# Mutating a minibinder against a Flavobacterium histidine kinase

The target is a histidine kinase from Flavobacterium, possibly just one domain of it.

Target sequence: MSQNINILIVDDHPFIIIGYQNAITRFPNKKYSFTITKASDCKTGYEAIMNPEGTVFDIALLDISMPVYEEKNIQTGEDLAKLLKQVSPDCKTVLLTMHSEGLKVQKVIEEIDPLGLVIKNDLTYDNMILALTTILKGEQYYSESVINYLNQMQKEKVYVDVFDKKILHYLNKGIIADDVALYIPLSSASVRTRVENMKELIGKKGCTNEELIKEAKENGMMLK

Starting binder sequence: DPEADEVLRTKGRDAAQVFVVREILRLNAEVEESLRTGRGTPAEIARKERRIDTLERMLFELLR

Predicted starting complex, target first:
């Protein structure tokens, strides 16, 4: 009485595919059985996803960096993930990469919101099994290096947070910066610091608050 | 796995990857054949399964 799970693996490294396949087929919980479809590049990945007579995938393991499939504007595993969200929204997508670059990690999370995000150098056999267990429950899995990056970004405030967005909201309504503290639970000094940090974040240290608002609108930093 | 460790030591990381992958595929095929035909004892199958586990762990380390 096992539940069959259809998994797509897209990666251009054949030994990685074999390693993932073997770990999946030896998954210790007999509640599940697995059917694995393998693709070695974005083109064959696209074809597997779009095949009208093919498998509807429950999980997709996608390498972010693969050879380009220009005819369909599928450049990376990120693009395949976006495709899956459109054509198979119930598919649980896990993105894998050899390297973490901070801005790329943040962009992937914001644009794709994958259920899993894994730096391949973080993977051992045991944490591959843990990741699969977590994903099967429908829960988010980020590997250790991703979590460390996100914690560092929060500490360094390289994102706008909800208070930053509230500050931008009141500035956009014409409330002067000195008065914004009347509307949110922050000191005037904290508001000023946050405004200057946001100007630095957009690369325009010393700009006017009006310039900051213009850039914030263009960069999606505003409250919806 | 002593055999894979020796390959790693004497022939390097790439050769060890190839060896480990080939052994995993071979052992999986042997287990499948034993299950299909009924030949082989449960203990023999369990030993092969344990070696596959050991080789799989090494493969993940070699691929990082």
């Amino acid at each position: 009485m096992s539940q069959n799970i259809n998994i797509l693996i897209v990666d251009d490294h054949p030994f990685i595919i074999i390693g993932y396949q073997n770990a999946i087929t030896r998954f210790p919980n007999k509640k599940y059985s697995f059917t694995i479809t393998k693709a070695s590049d974005c083109k064959t990945g696209y074809e597997a996803i779009m095949n009208p007579e093919g498998t509807v995938f429950d999980i997709a393991l996608l390498d972010i960096s693969m050879p380009v499939y220009e005819e369909k504007n599928i450049q990376t595993g990120e693009d395949l993930a976006k495709l899956l969200k459109q054509v198979s929204p119930d598919c649980k997508t896990v993105l894998l990469t050899m390297h973490s670059e901070g801005l790329k990690v943040q962009k992937v999370i914001e644009e794709i919101d994958p259920l899993g995000l894994v730096i391949k150098n973080d993977l051992t056999y045991d944490n591959m099994i843990l990741a699969l267990t977590t994903i099967l429950k429908g829960e988010q899995y980020y590997s250790e290096s991703v979590i460390n990056y996100l914690n560092q970004m929060q500490k360094e405030k390289v994102y706008v947070d909800v208070f930053d967005k509230k500050i931008l909201h009141y500035l956009n309504k014409g409330i002067i910066a000195d008065d914004v503290a009347l509307y949110i639970p922050l000191s005037s000094a904290s508001v000023r610091t946050r405004v200057e940090n946001m100007k630095e974040l957009i690369g325009k240290k010393g700009c006017t608050n009006e310039e900051l608002i213009k850039e914030a609108k263009e960069n999606g930093m505003m409250l919806k | 796995d002593p055999e894979a460790d020796e390959v790693l030591r004497t022939k390097g990381r790439d050769a060890a990857q190839v060896f480990v992958v080939r052994e995993i595929l071979r052992l999986n095929a042997e287990v499948e054949e034993s299950l299909r035909t009924g030949r082989g004892t449960p203990a023999e199958i369990a030993r092969k399964e344990r070696r596959i586990d050991t080789l799989e762990r090494m493969l993940f380390e070699l691929l990082r």

All structures and binding outcomes here are computational predictions, and none has been measured.

## 1. Asn28→His + Glu61→Gln

The binder's Asn28, on helix 2, hydrogen-bonds to target Asn22, while Glu61, on helix 3, only grazes target Thr124. Put simply, the pair is predicted to make this binder stick much less tightly, so the starting design remains the parent sequence.

The variant has no reliable docked structure. A rigid imidazole may fit poorly where the small amide bonded, but either mutation could be responsible.

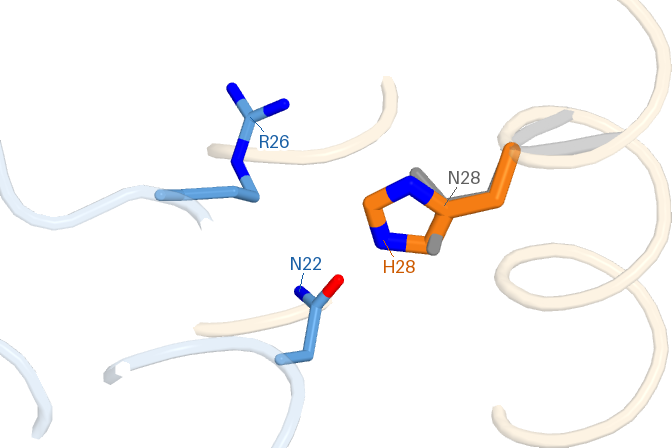
Asn28→His overlaid on the parent pose near target Asn22 and Arg26, with the old side chain gray, the new one orange and target residues blue. The close-ups each come from a single predicted structure, whose polar contacts are dashed; some don't hold up in repeat predictions, and the text doesn't count them.

## 2. Val18→Ser

Val18, on binder helix 2, rests against target Phe15. Following this mutation, the target is expected to be bound far worse than by the parent sequence, which stays.

No convincing complex emerges. Serine trades a branched hydrocarbon for a small hydroxyl, which probably leaves the aromatic ring poorly covered.

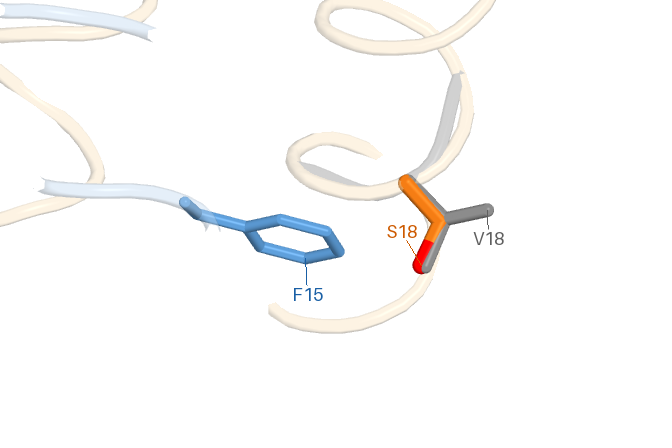
Val18→Ser overlaid on the parent pose beside target Phe15.

## 3. Leu59→Lys

The binder's Leu59, on helix 3, only brushes target Phe15 and Gly19. The Leu59→Lys variant is one to drop, with much weaker predicted binding.

Its placement is uncertain, and such light contacts hardly explain the loss. Lysine may bring charge too near a hydrophobic surface, or disturb the binder's own core.

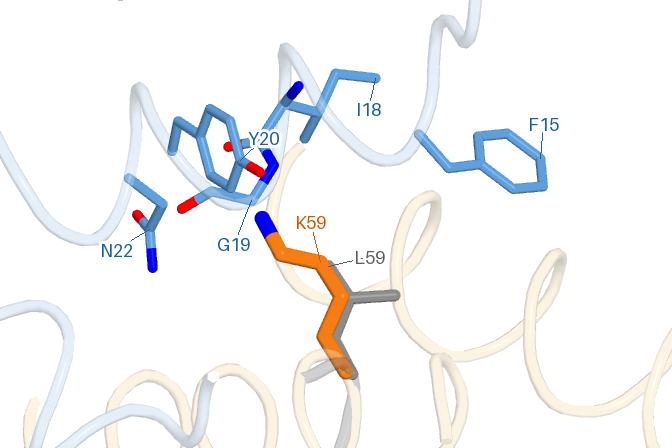
Leu59→Lys overlaid on the parent pose near target Phe15, Ile18, Gly19, Tyr20 and Asn22.

## 4. Glu49→Asp + Glu61→Asp

On binder helix 3, Glu49 makes a salt bridge and a backbone hydrogen bond with target Arg26, and Glu61 skims target Thr124. Put simply, shortening both acids is predicted to make the binder stick more tightly, and this becomes the parent sequence.

Asp49 keeps both interactions, while Asp61 has no persistent target contact. A shorter acid may hold the arginine with less flexibility to lose, but the contacts do not explain the gain or show which mutation supplies it.

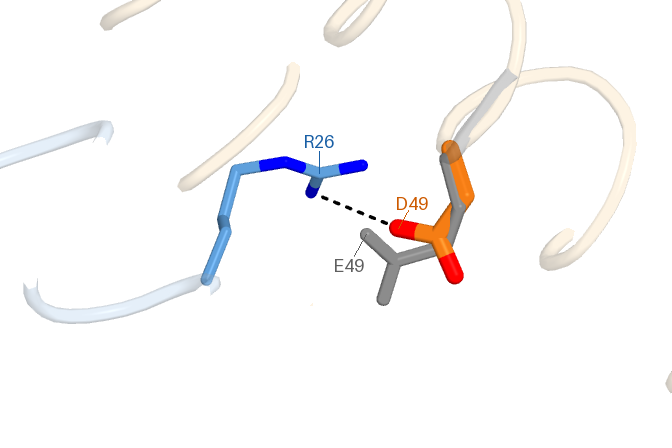
Glu49→Asp beside target Arg26.

## 5. Arg57→Lys + Leu63→Ile

The binder's Arg57 lies against target Tyr125 and forms a salt bridge with Asp126. Leu63, further along helix 3, covers target Phe15 and Ile16. Following these mutations, modelled binding is far worse than for the parent sequence, and neither is kept.

The complex cannot be placed with confidence. Lysine keeps the charge but lacks the flat guanidinium, and isoleucine branches closer to the backbone. Either change of shape could spoil the fit.

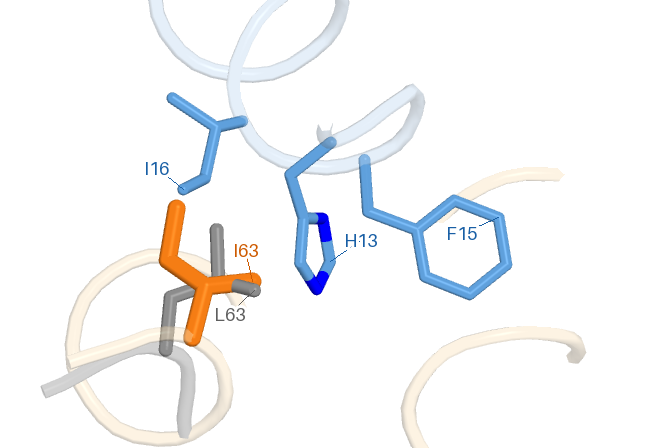
Leu63→Ile near target His13, Phe15 and Ile16.

## 6. Ile24→Glu + Arg64→Thr

Ile24, on binder helix 2, leans on target Asn22, and the binder's terminal Arg64 hydrogen-bonds to the backbone of target Asn121. This variant is dropped, as it is expected to bind far worse.

There is no dependable pose to inspect. Glutamate puts charge at a packing position and threonine probably cannot reach as arginine does, but their effects are not separable.

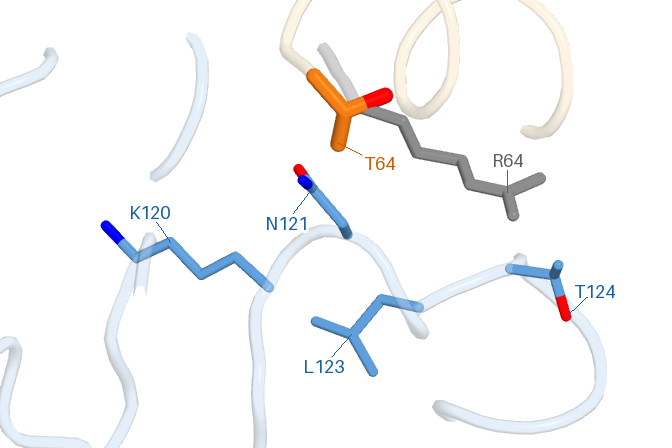
Arg64→Thr near target Lys120, Asn121, Leu123 and Thr124.

## 7. Glu56→Ala

Glu56, midway along binder helix 3, contacts target Gly19, Asn22 and Tyr125, with hydrogen bonds to Asn22 and the Ala23 backbone. Put simply, alanine is predicted to make the binder stick more tightly, and it joins the parent sequence.

Ala56 retains only the Tyr125 contact. The likely explanation is that burying a carboxylate costs more than those hydrogen bonds repay. Alanine also favors the helix.

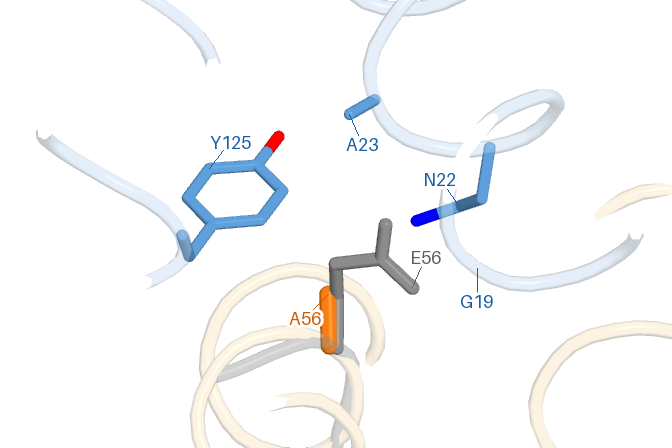
Glu56→Ala among target Gly19, Asn22, Ala23 and Tyr125.

## 8. Asp14→Ser

Asp14, on binder helix 2, makes no lasting contact with the target. Following the mutation, the target is expected to be bound about as well as by the parent sequence, which keeps its aspartate.

Ser14 is equally uninvolved, as fits a position outside the interface.

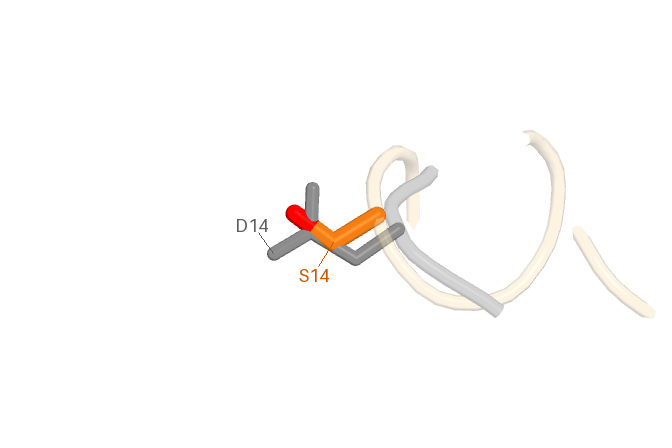
Asp14→Ser, with no target residue close enough to draw.

## 9. Val21→Tyr + Arg64→His

The binder's Val21, on helix 2, sits against target Phe15 and Ile18, while Arg64 touches target Asn121 and bonds to its backbone. This variant is a drop, with far poorer computed binding.

Tyr21 keeps valine's partners, and His64 shifts to target Tyr20, Lys120 and Leu123. Binder Asp61 gains a hydrogen bond to the target's Tyr125 backbone, but binder Asn28 loses its bond to Asn22 and Ala56 leaves Tyr125. Tyrosine's bulk or the lost terminal bond may be unsettling the interface.

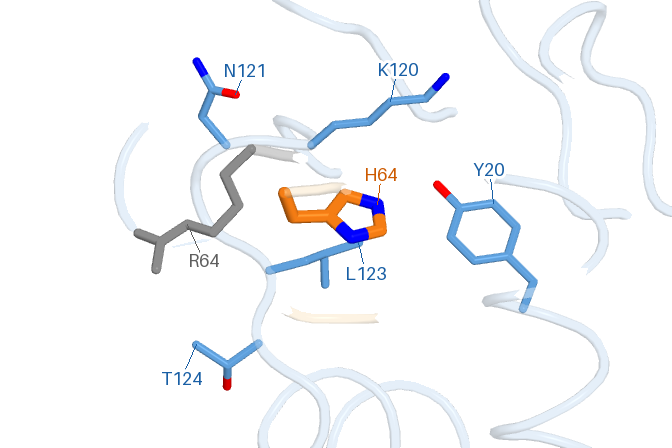
Arg64→His near target Tyr20, Lys120, Asn121, Leu123 and Thr124.

## 10. Arg57→Lys + Phe60→Val

Binder Arg57 engages target Tyr125 and Asp126. Phe60, a turn further on, fills a pocket lined by target Gly19, Tyr20, Ala23, Leu123, Thr124, Tyr125 and Met128. Put simply, this pair is predicted to loosen binding greatly, and the parent sequence stands.

No trustworthy pose results. Valine would probably leave much of the pocket empty, although Lys57, shared with variant 5, is also a suspect.

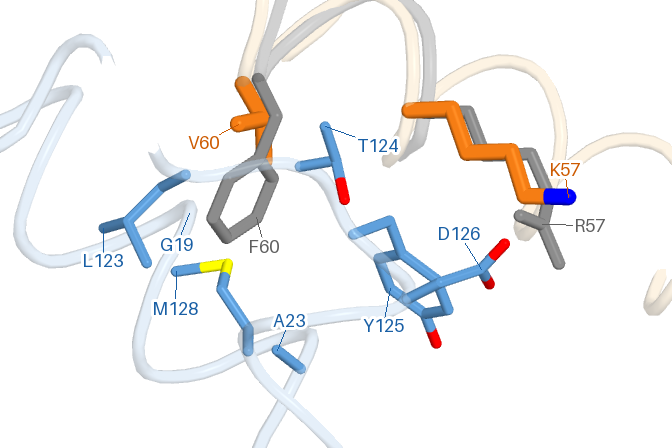
Phe60→Val and Arg57→Lys near target Gly19, Ala23, Leu123, Thr124, Tyr125, Asp126 and Met128.

## 11. Ile24→Leu + Leu63→Val

The binder's Ile24 contacts target Asn22, and Leu63 contacts target Phe15 and Ile16. Following these mutations, the target is predicted to be bound worse than by the parent sequence, so both are discarded.

Val63 keeps its partners, but Leu24 hardly reaches Asn22. Binder Leu59 replaces Leu25 against target Ile18, and Arg64 loses its backbone bond to target Asn121. Small changes of shape seem to alter how the helices sit.

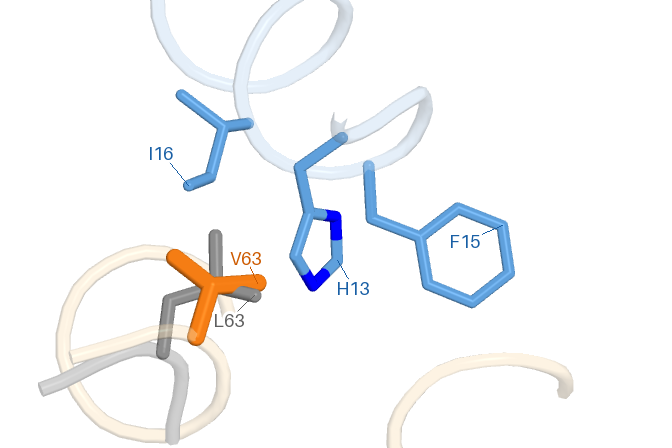
Leu63→Val near target His13, Phe15 and Ile16.

## 12. Ile52→Val + Asp53→Gly

Both binder residues face target Arg26 from helix 3, Ile52 through packing and Asp53 through a salt bridge. This variant brings no clear gain or loss in predicted binding, and the parent sequence is unchanged.

Val52 still meets Arg26, Gly53 scarcely does, and binder Ile24 slips off target Asn22. The lost salt bridge appears dispensable, perhaps because Asp49 still pairs with the arginine.

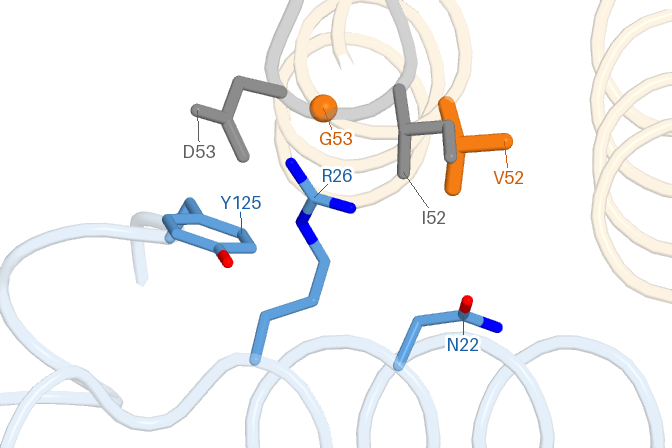
Ile52→Val and Asp53→Gly near target Asn22, Arg26 and Tyr125.

## 13. Asn28→Gln + Leu63→Tyr

Binder Asn28 hydrogen-bonds to target Asn22, and Leu63 lies over target Phe15 and Ile16. Put simply, enlarging both is expected to make the binder stick far less tightly, and neither mutation goes forward.

Gln28 and Tyr63 retain those interactions, while target Asn22 gains contact with binder Ala56 and loses Ile24. That says little about so large a loss, though either larger side chain might strain the fit.

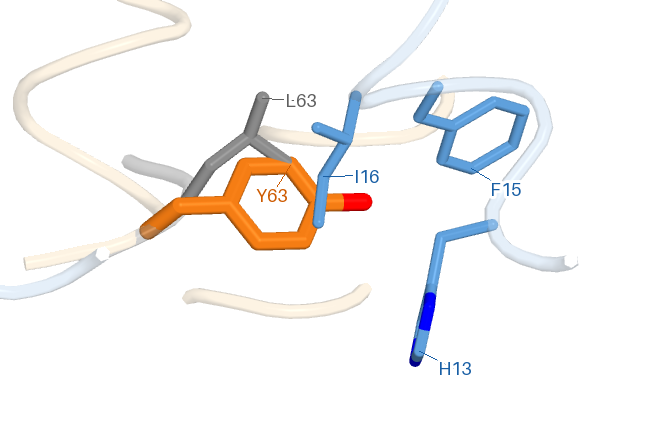
Leu63→Tyr near target His13, Phe15 and Ile16.

## 14. Ile52→Asn + Asp53→Gly

In the parent sequence, Ile52 rests on target Arg26 and Asp53 pairs with its charge. Following these mutations, the target is predicted to be bound better, and both are carried forward.

Asn52 stays against Arg26 and adds a hydrogen bond to target Asn22, while Gly53 makes only glancing contact with the arginine. Variant 12 differs only in having valine at 52, so the advantage points to asparagine, plausibly through that new bond.

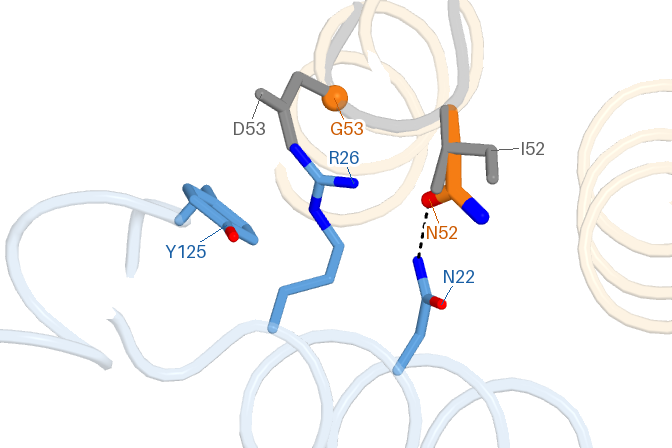
Ile52→Asn and Asp53→Gly near target Asn22, Arg26 and Tyr125.

## 15. Phe60→Asp

The binder's Phe60 occupies the pocket between the target's Gly19–Ala23 stretch and its Leu123–Met128 segment. The Phe60→Asp variant is dropped, with far weaker modelled binding.

The binder docks differently, with Asp60 hydrogen-bonding to target Asn151 and forming a salt bridge with Lys155. A small, charged side chain presumably cannot replace the ring in its largely hydrophobic pocket.

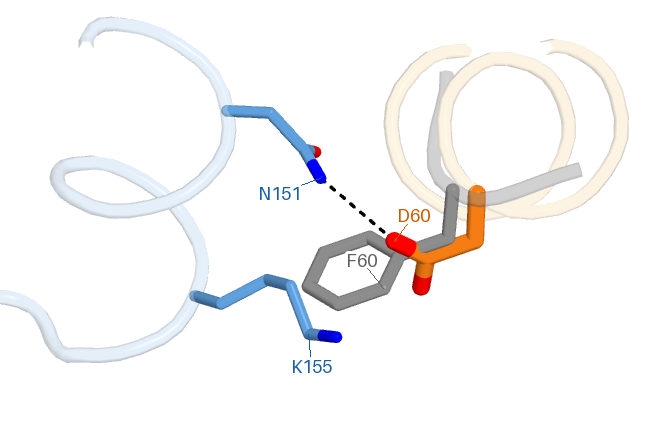
Phe60→Asp near target Asn151 and Lys155, with the parent binder overlaid on the variant's pose.

## What the predictions favor

The best design is variant 14, carrying Glu49→Asp + Ile52→Asn + Asp53→Gly + Glu56→Ala + Glu61→Asp. It has a confidently modelled interface and is predicted to bind far better than the starting design.

Final binder sequence: DPEADEVLRTKGRDAAQVFVVREILRLNAEVEESLRTGRGTPAEIARKDRRNGTLARMLFDLLR

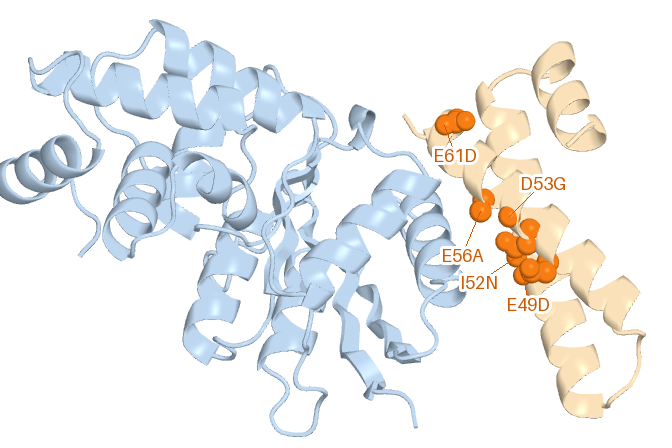
The final complex, with the target pale blue, the binder pale orange and side chains that differ from the start as orange spheres.

The predictions favor a phenylalanine anchor at binder position 60 and compact hydrophobic side chains, Val18, Val21 and Leu63, around target Phe15, Ile16 and Ile18. Leu59 is worth keeping despite its light contact, and alanine suits position 56 better than glutamate.

At the polar edge, they favor the short amides Asn28 and Asn52 facing target Asn22, with Ile24 alongside, and an acid at 49 for target Arg26. The acid at 53 appears optional. Arg57 against target Tyr125 and Asp126, and Arg64 at the target's Asn121 backbone, are best retained, although positions 21, 24, 28, 57, 63 and 64 were only changed in pairs.

The main things to avoid are polar or charged replacements at 18, 59 and 60 and, less certainly, extra bulk at 21 or a change of shape at 63.